Our target is a Cu-Zn superoxide dismutase from Paracoccaceae.

Here is its sequence: MMTCRTLCLALSLSAAPFGFAAAQTEVPFQAGSEAATGTAQLTPAKGGVLLGIKLEGMPPSSWLALHIHQNPACDHAGGHEAAGGHFNPGNVEHGWLSETGPHAGDLPNIRSDAEGRVEVEVFAPLVTWEAGEATIQGRALIVHAKADDYKTQPSGDAGKRLACAVIPAP

And here is the starting minibinder: NLLEIMLRNIIRKIKQIRKIRKKIAKMRGSLGSPEGKRARRQLRQMREELSEDIESFIKALLAA

Here is the predicted structure of the unmutated complex.
């Protein structure tokens, strides 16, 4: 039984979503002593967080791994080891192609152009902006030198950490 | 601050390890099943991650 009366109620509900989705957070990528620079824009979204990634100084024409790491620390002298491992609140294996993965912090590879630049949007479906076990706040974003193979433990054989951005704690 | 966040993450991992150990204890005669093997693999991974988290925490603490 289809009723046209329901359509009027749906119109009144459609106005509410714009009321709170306007906030964005922009964080800088900090590279070591190299020219790698950039930003990540983080936008709370339905079902996750939308990431706008802009980078320069990456290896050219390369697939590069992008991950969310556990701690909000970038330490260039230590190769960004202070960021810890991938954000993994579910205590599962690494990788979109693994039996039990992915980590909440696992993301698709990003691609640099011939000049070593990246400009891409990536959706992070397993984290939230809001407080909770899966919050992206208080974490770090890291770009690696090699592509994630989506299954090698614990990090997809992604190589060195080239660029790191702190996502502030709430 | 960073040290407080790292410590909170370590404590959360310890609590999660306790949960999986209880799950494994309930599996007594089924540890050889696919579910049992997956649970033991998960525990090993969680212990490795905890060890790394503790090392990072100690390094950050000593640098403070």
């Amino acid at each position: 039984m289809m009723t046209c009366r329901t359509l009027c109620l749906a119109l009144s509900l459609s106005a509410a979503p714009f009321g709170f989705a306007a906030a964005q957070t922009e964080v800088p990528f900090q590279a070591g002593s190299e020219a790698a620079t950039g930003t990540a824009q983080l936008t709370p979204a339905k079902g996750g967080v939308l990431l706008g990634i802009k980078l320069e100084g990456m290896p050219p024409s390369s697939w590069l791994a992008l991950h969310i790491h556990q701690n909000p620390a970038c330490d260039h002298a230590g190769g960004h080891e202070a960021a810890g491992g991938h954000f993994n609140p579910g205590n599962v294996e690494h990788g979109w192609l693994s039996e039990t993965g992915p980590h909440a912090g696992d993301l698709p590879n990003i691609r640099s152009d011939a000049e070593g630049r990246v400009e891409v949007e990536v959706f992070a479906p397993l984290v939230t902006w809001e407080a909770g076990e899966a919050t992206i706040q208080g974490r770090a974003l890291i770009v690696h030198a090699k592509a994630d193979d989506y299954k090698t433990q614990p990090s997809g054989d992604a190589g060195k950490r080239l660029a790191c951005a702190v996502i502030p704690a709430p | 601050n960073l040290l407080e966040i790292m410590l909170r993450n370590i404590i959360r991992k310890i609590k999660q390890i306790r949960k999986i150990r209880k799950k494994i204890a309930k599996m007594r005669g089924s540890l050889g099943s696919p579910e049992g093997k997956r649970a033991r693999r998960q525990l090993r991974q969680m212990r490795e991650e905890l060890s790394e988290d503790i090392e990072s925490f100690i390094k950050a603490l000593l640098a403070a």

Every structure and binding effect here is computed rather than measured.

We begin with arginine in place of the binder's Glu48 and valine in place of Ala60, both on its second helix. This mutant may well bind more tightly than the starting design, the prediction says. Val60 now grazes the target's Ala82, position 48 has no steady contact either way, and the binder's Arg12 no longer sits near the like-charged target Arg139. Either mutation could be responsible, and we keep both.

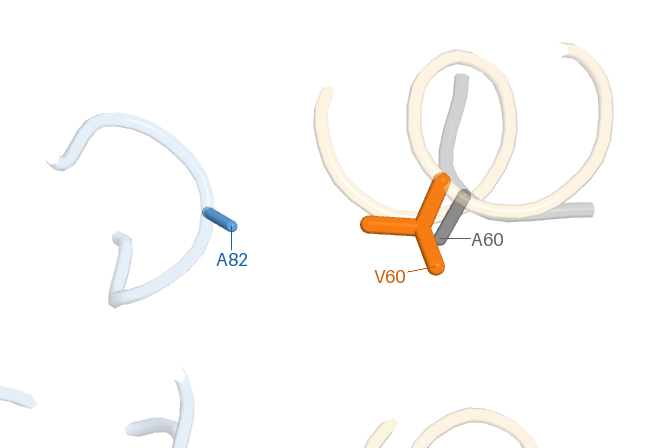
Valine in place of Ala60 beside the target's Ala82, with the old side chain gray, the new one orange and target residues blue. Dashes in these pictures mark polar contacts in a single prediction; some don't hold up in repeat predictions, and the text doesn't count them.

The predicted verdict on isoleucine in place of Gln42 and tyrosine in place of Asp53 is sharply reduced binding. The old side chains hydrogen-bond to the target's Asn91 backbone and Gln70, respectively. The mutant cannot be placed reliably, so we can only suspect that those polar links are missed.

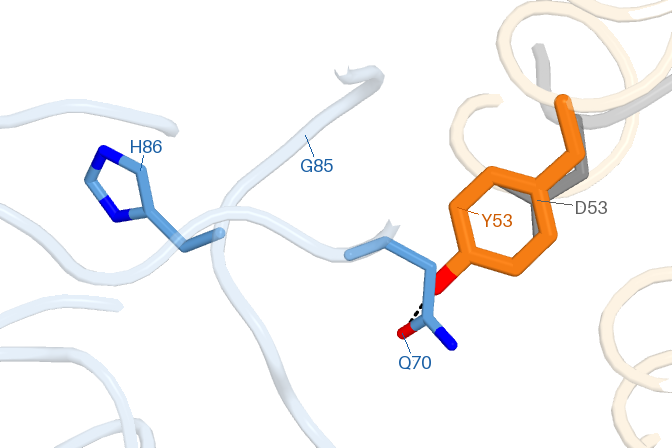
Tyrosine in place of Asp53, with the target's Gln70, Gly85 and His86.

For methionine in place of Leu2 and lysine in place of Gln45, computed affinity falls far below the best design so far. Leu2, on the first helix, rests against the target's Pro72 and Ala73, while Gln45 hydrogen-bonds to the backbone of the target's Val92 and Glu93. Without a trustworthy structure, we cannot say which site suffers.

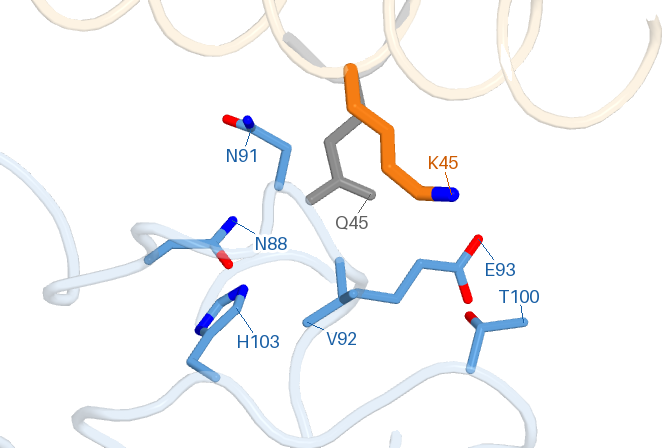
Lysine in place of Gln45, with target residues including Asn91, Val92 and Glu93.

With alanine in place of Asn9, isoleucine in place of Arg40 and glutamate in place of Asp53, the binder is expected to bind much less tightly. Asn9 and Asp53 hydrogen-bond to the target's Asn71 and Gln70, respectively, and Arg40 has no steady partner. Disturbing two neighboring bonds may be costly, but the new arrangement is uncertain.

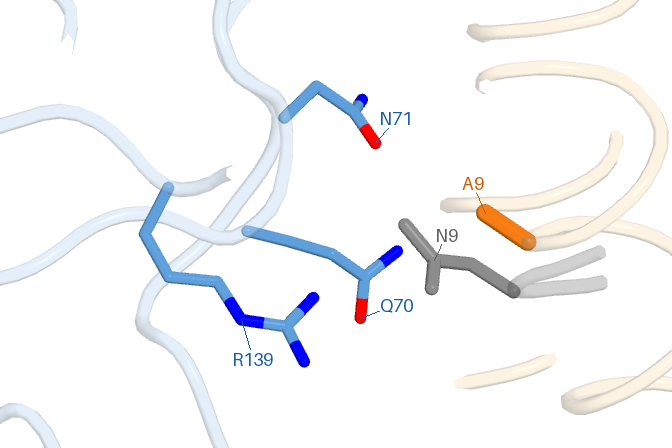
Alanine in place of Asn9, laid onto the earlier pose, with the target's Gln70, Asn71 and Arg139.

Here's the takeaway for tyrosine in place of Arg41 and lysine in place of Gln45: predicted binding deteriorates badly. Arg41 forms salt bridges with the target's Glu93 and Glu99, which neutral tyrosine cannot do. But Lys45 has now appeared in two steep declines, neither with a dependable structure, so it is a suspect too.

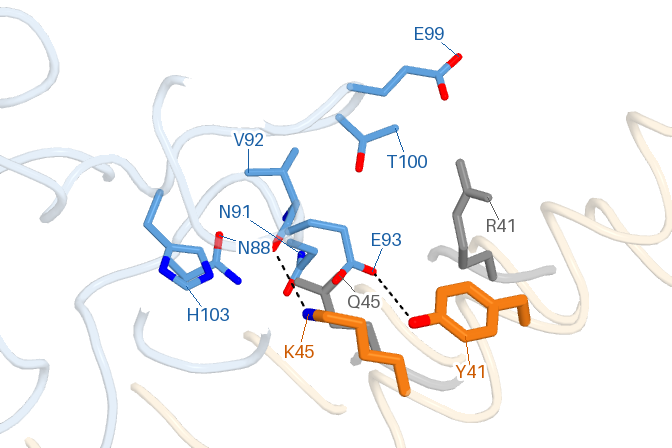
Tyrosine in place of Arg41 and lysine in place of Gln45, with target residues including Val92, Glu93 and Glu99.

Now take threonine in place of Gln42 and tyrosine in place of Val60. As modelled, this mutant may well bind less tightly than the best design so far. Threonine may be too short for Gln42's bond to the target's Asn91 backbone, and tyrosine is much bulkier than the valine beside the target's Ala82. The pose is too uncertain to check either idea.

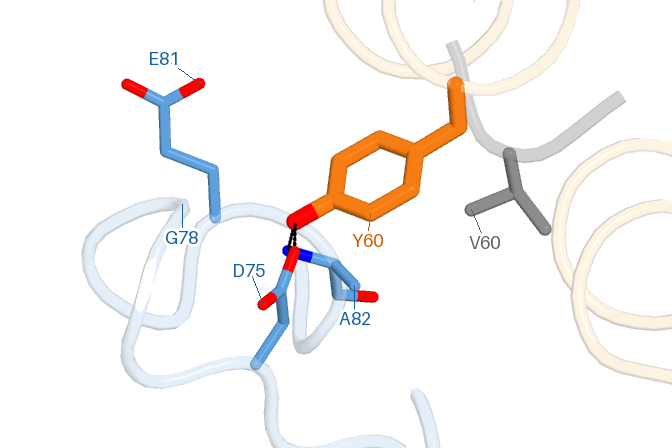
Tyrosine in place of Val60, with the target's Asp75, Gly78, Glu81 and Ala82.

The computed verdict on valine in place of Gln45 and leucine in place of Arg47 is greatly improved binding. Position 45 gives up its backbone hydrogen bonds and nestles against the target's Asn91 and Val92. The binder's Arg41 trades its salt bridges for packing against the target's Glu93 and Thr100, while the binder's Arg44 pairs with Glu93. Leu47 makes no steady contact, so compact valine is the likelier cause, though it is not tested alone. Both carry forward.

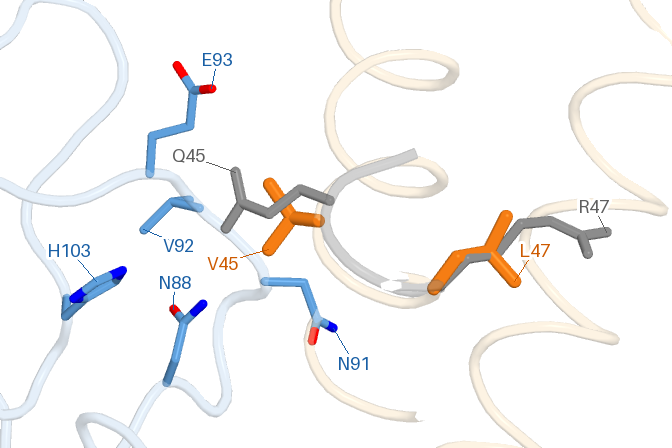
Valine in place of Gln45 and leucine in place of Arg47, with target residues including Asn91, Val92 and Glu93.

For methionine in place of Ser56, predicted affinity improves on the best design so far. Serine only brushes the target's Glu81 and Gly84, whereas methionine lies against Glu81 and Ala82. The added nonpolar contact plausibly helps, and we keep it.

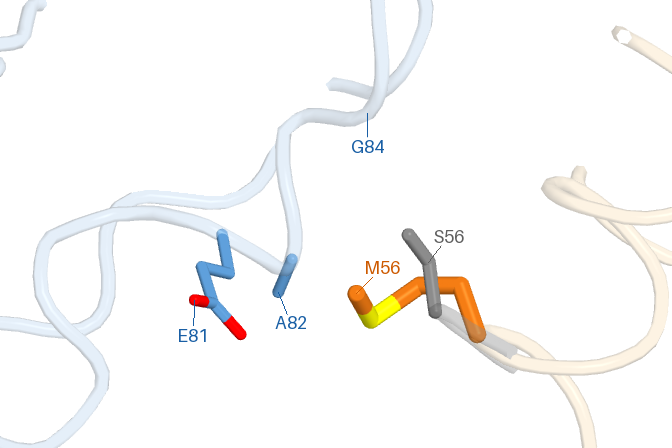
Methionine in place of Ser56, with the target's Glu81, Ala82 and Gly84.

With alanine in place of that Met56, the binder is expected to bind about as tightly. Alanine still meets the target's Ala82, and the binder's Asn9 and Lys13 gain hydrogen bonds to the target's Asn71 and Asn91. A long side chain seems dispensable here, but with nothing gained overall, Met56 stays.

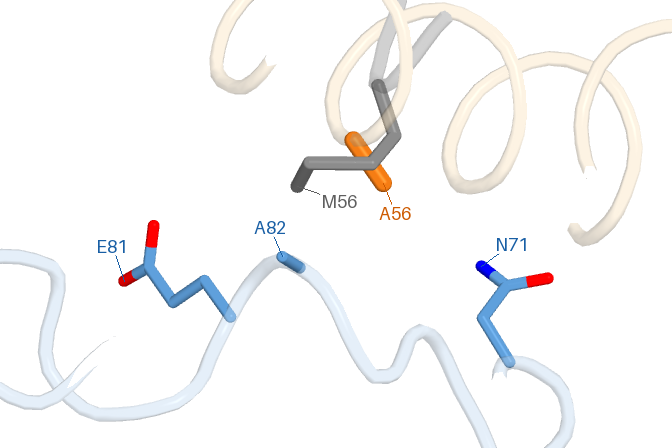
Alanine in place of Met56, with the target's Asn71, Glu81 and Ala82.

The takeaway for aspartate in place of Met46 is that modelled binding deteriorates severely. Methionine leans on the target's Asn91, and the mutant finds no convincing pose. This single mutation suggests that a short, charged group is a poor substitute for that nonpolar packing.

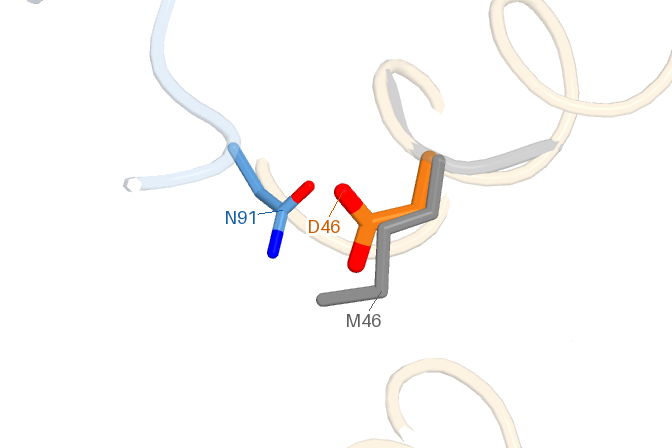
Aspartate in place of Met46, laid onto the earlier pose, with the target's Asn91.

Next come glutamate in place of Arg48 and glutamine in place of Glu49. Taken together, they may well loosen predicted binding relative to the best design so far. Gln49 still touches the target's Asn88 but lacks glutamate's hydrogen bond to it. That loss could explain the decline, though the charge reversal at 48 may matter even without steady contact.

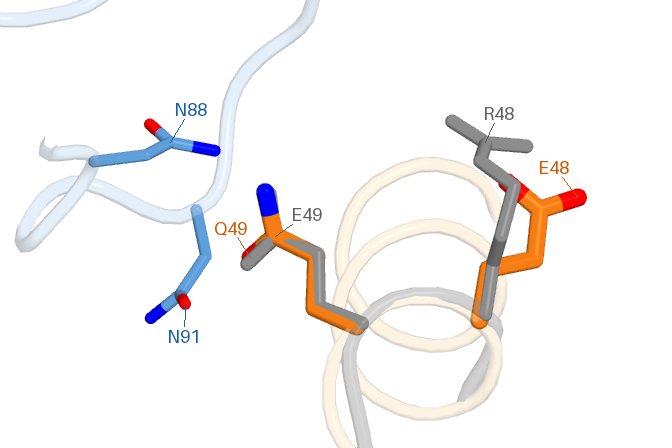
Glutamate in place of Arg48 and glutamine in place of Glu49, with the target's Asn88 and Asn91.

The verdict on lysine in place of Arg8, serine in place of Met56 and tyrosine in place of Phe57 is reduced predicted binding. Positions 8 and 57 have no steady target partner before or after. Serine gives up methionine's packing and just skims the target's Glu81 and Gly84, but we cannot assign it the blame alone.

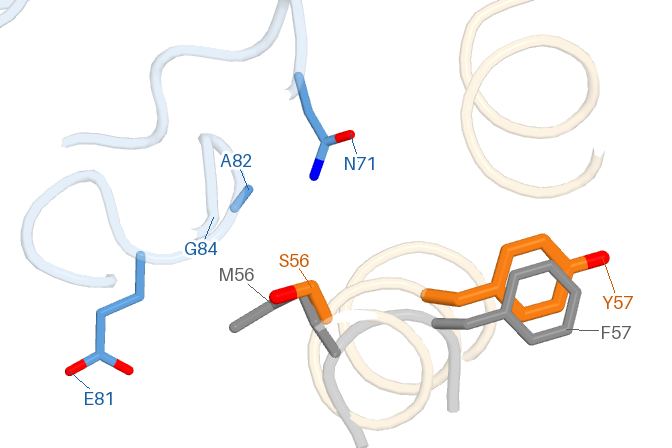
Serine in place of Met56 and tyrosine in place of Phe57, with the target's Asn71, Glu81, Ala82 and Gly84.

For alanine in place of Asn9, lysine in place of Arg21 and serine in place of Met56, computed affinity rises above the best design so far. This time Ser56 touches and hydrogen-bonds to the target's Glu81. Position 9 remains a glancing contact, and 21 has no steady one. The binder's Leu2 moves from the target's Pro72 to Asp75 and Ala82, and its Ile5 gains the target's Asn71, though its Gln16 and Arg41 let go of the target's Asn91 and Glu93. Perhaps the smaller alanine lets the first helix resettle. All three carry forward, although two appeared in earlier declines, so context seems to matter.

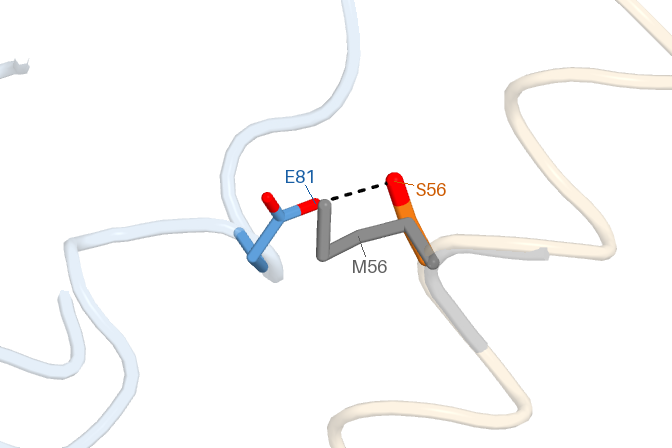
Serine in place of Met56 beside the target's Glu81, with the old binder laid onto the new pose.

With histidine in place of Val45, tyrosine in place of Met46 and threonine in place of Asp53, we expect far weaker binding. Val45 and Met46 both press on the target's Asn91, while Asp53 now only grazes its Gln70 and Gly85. Two rings might crowd the Asn91 loop, but we have no reliable structure to show it.

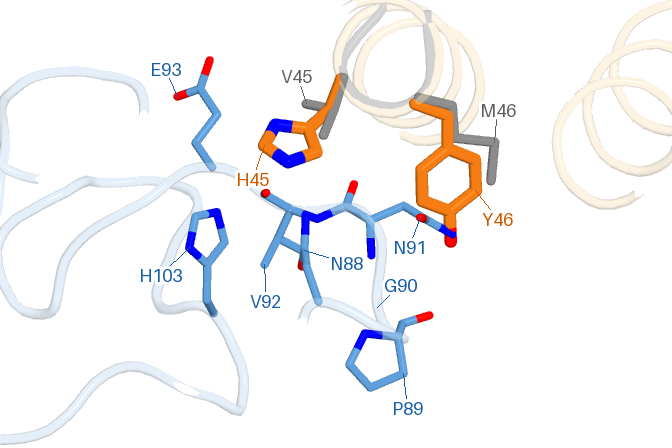
Histidine in place of Val45 and tyrosine in place of Met46, laid onto the earlier pose, with target residues including Asn91 and Val92.

Here's the takeaway for alanine in place of Val45, leucine in place of Arg48 and glutamate in place of Asp53: predicted binding drops steeply. Leu48 now rests on the target's Pro154 and Glu53 hydrogen-bonds to its Gln70, where contact was slight. But Ala45 exchanges the target's Asn91 and Val92 for Glu93, and the binder's Ile5 leaves the target's Pro72 and Ala73. The new contacts apparently do not repay the lost packing.

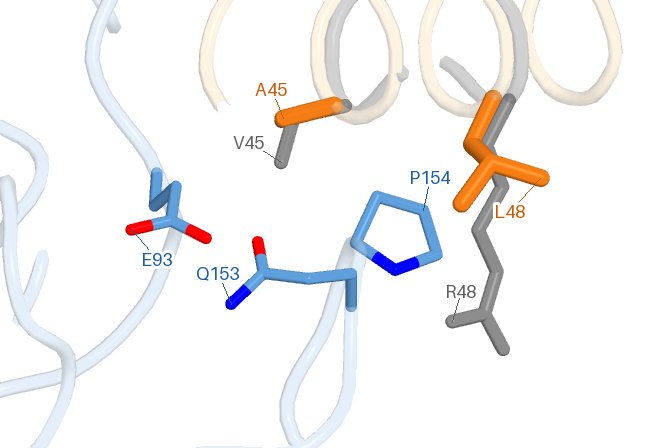
Alanine in place of Val45 and leucine in place of Arg48, with the target's Glu93, Gln153 and Pro154 and the old binder laid onto the new pose.

Consider histidine in place of Gln16, alanine in place of Val45 and phenylalanine in place of Lys59. As computed, this mutant may well bind far less tightly than the best design so far. His16 gains a hydrogen bond to the target's Asn91. Phe59 touches the target's Gly78 and Glu81 but forfeits lysine's salt bridge to Glu81. Position 45 and the binder's Ile5 lose the same packing as just now, which casts suspicion on Ala45.

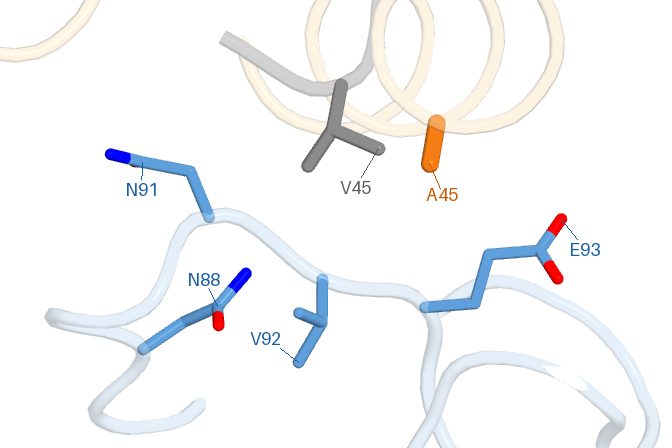
Alanine in place of Val45, with the target's Asn88, Asn91, Val92 and Glu93.

For proline in place of Glu49, predicted affinity declines sharply from the best design so far. The hydrogen bond to the target's Asn88 disappears, and the binder's Val45 loses the target's Asn91. Proline probably also distorts the helix, since it cannot donate a backbone hydrogen bond.

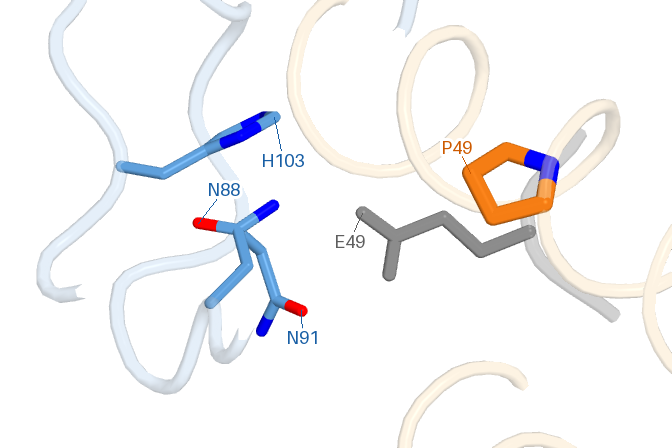
Proline in place of Glu49, with the target's Asn88, Asn91 and His103.

With phenylalanine in place of Arg48, isoleucine in place of Glu49 and serine in place of Asp53, the binder is expected to hold much less tightly. Arg48 and Asp53 touch the target only lightly, but isoleucine cannot reproduce Glu49's bond to the target's Asn88. That is a plausible cause, though the mutant's placement is unresolved.

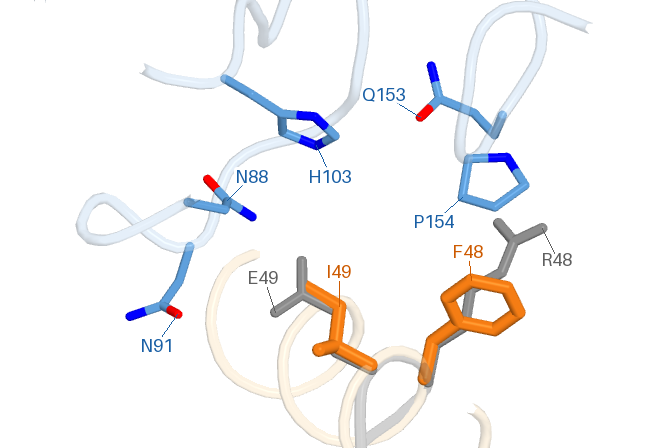
Phenylalanine in place of Arg48 and isoleucine in place of Glu49, laid onto the earlier pose, with target residues including Asn88, Gln153 and Pro154.

The takeaway for histidine in place of Ala9 and leucine in place of Arg48 is that computed binding deteriorates greatly. His9 hydrogen-bonds to the target's Gln70, yet the binder's Leu2 loses the target's Asp75 and Ala82, and its Ile5 loses the target's Asn71. Histidine may nudge the first helix aside, but Leu48 also loses arginine's light touch on the target's Gln153 and Pro154.

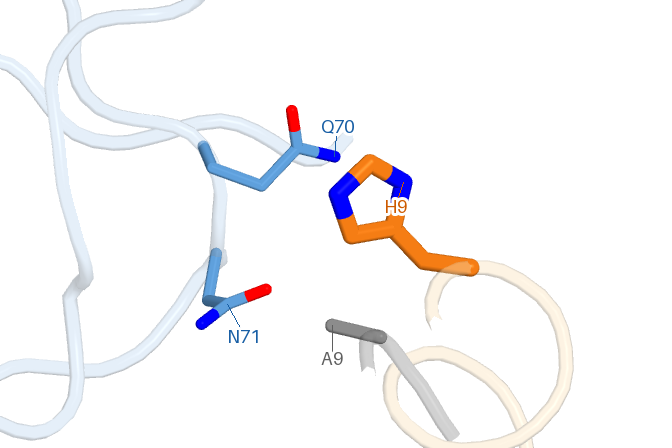
Histidine in place of Ala9, with the target's Gln70 and Asn71.

The best design overall carries Ala9, Lys21, Val45, Leu47, Arg48 and Val60, with position 56 back at serine. It has a confidently modelled interface and is predicted to bind far better than the start.

Here is its sequence: NLLEIMLRAIIRKIKQIRKIKKKIAKMRGSLGSPEGKRARRQLRVMLRELSEDIESFIKVLLAA

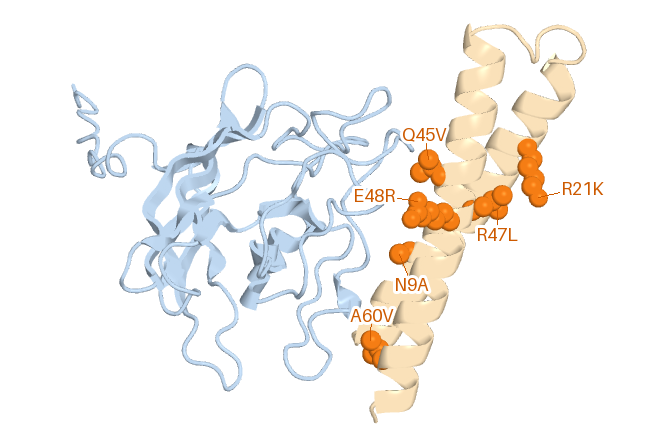
The whole final complex, target pale blue and binder pale orange, with side chains that differ from the start as orange spheres.

So what does this target want? At its Asn88 to Val92 loop, the predictions favor compact, nonpolar Val45 and flexible Met46 for packing, with Gln42 hydrogen-bonding to the target's Gly90 backbone and Glu49 to its Asn88. Nearby, the binder's Arg41 rests on the target's Thr100. Around the target's Glu81 and Ala82, they favor positive Lys59, nonpolar Val60 and a residue at 56 that either packs or hydrogen-bonds. On the first helix, nonpolar Leu2, Ile5 and Met6 cover the target's Asn71 to Ala73, Asp75 and Ala82.

The predictions argue most directly against aspartate at binder position 46 and proline at 49. From combined mutations only, they also disfavor lysine, histidine or alanine at 45, histidine at 9, and replacing Gln42, Arg48 or Asp53. Throughout, they tend to favor keeping the established packing over adding a hydrogen bond at its expense.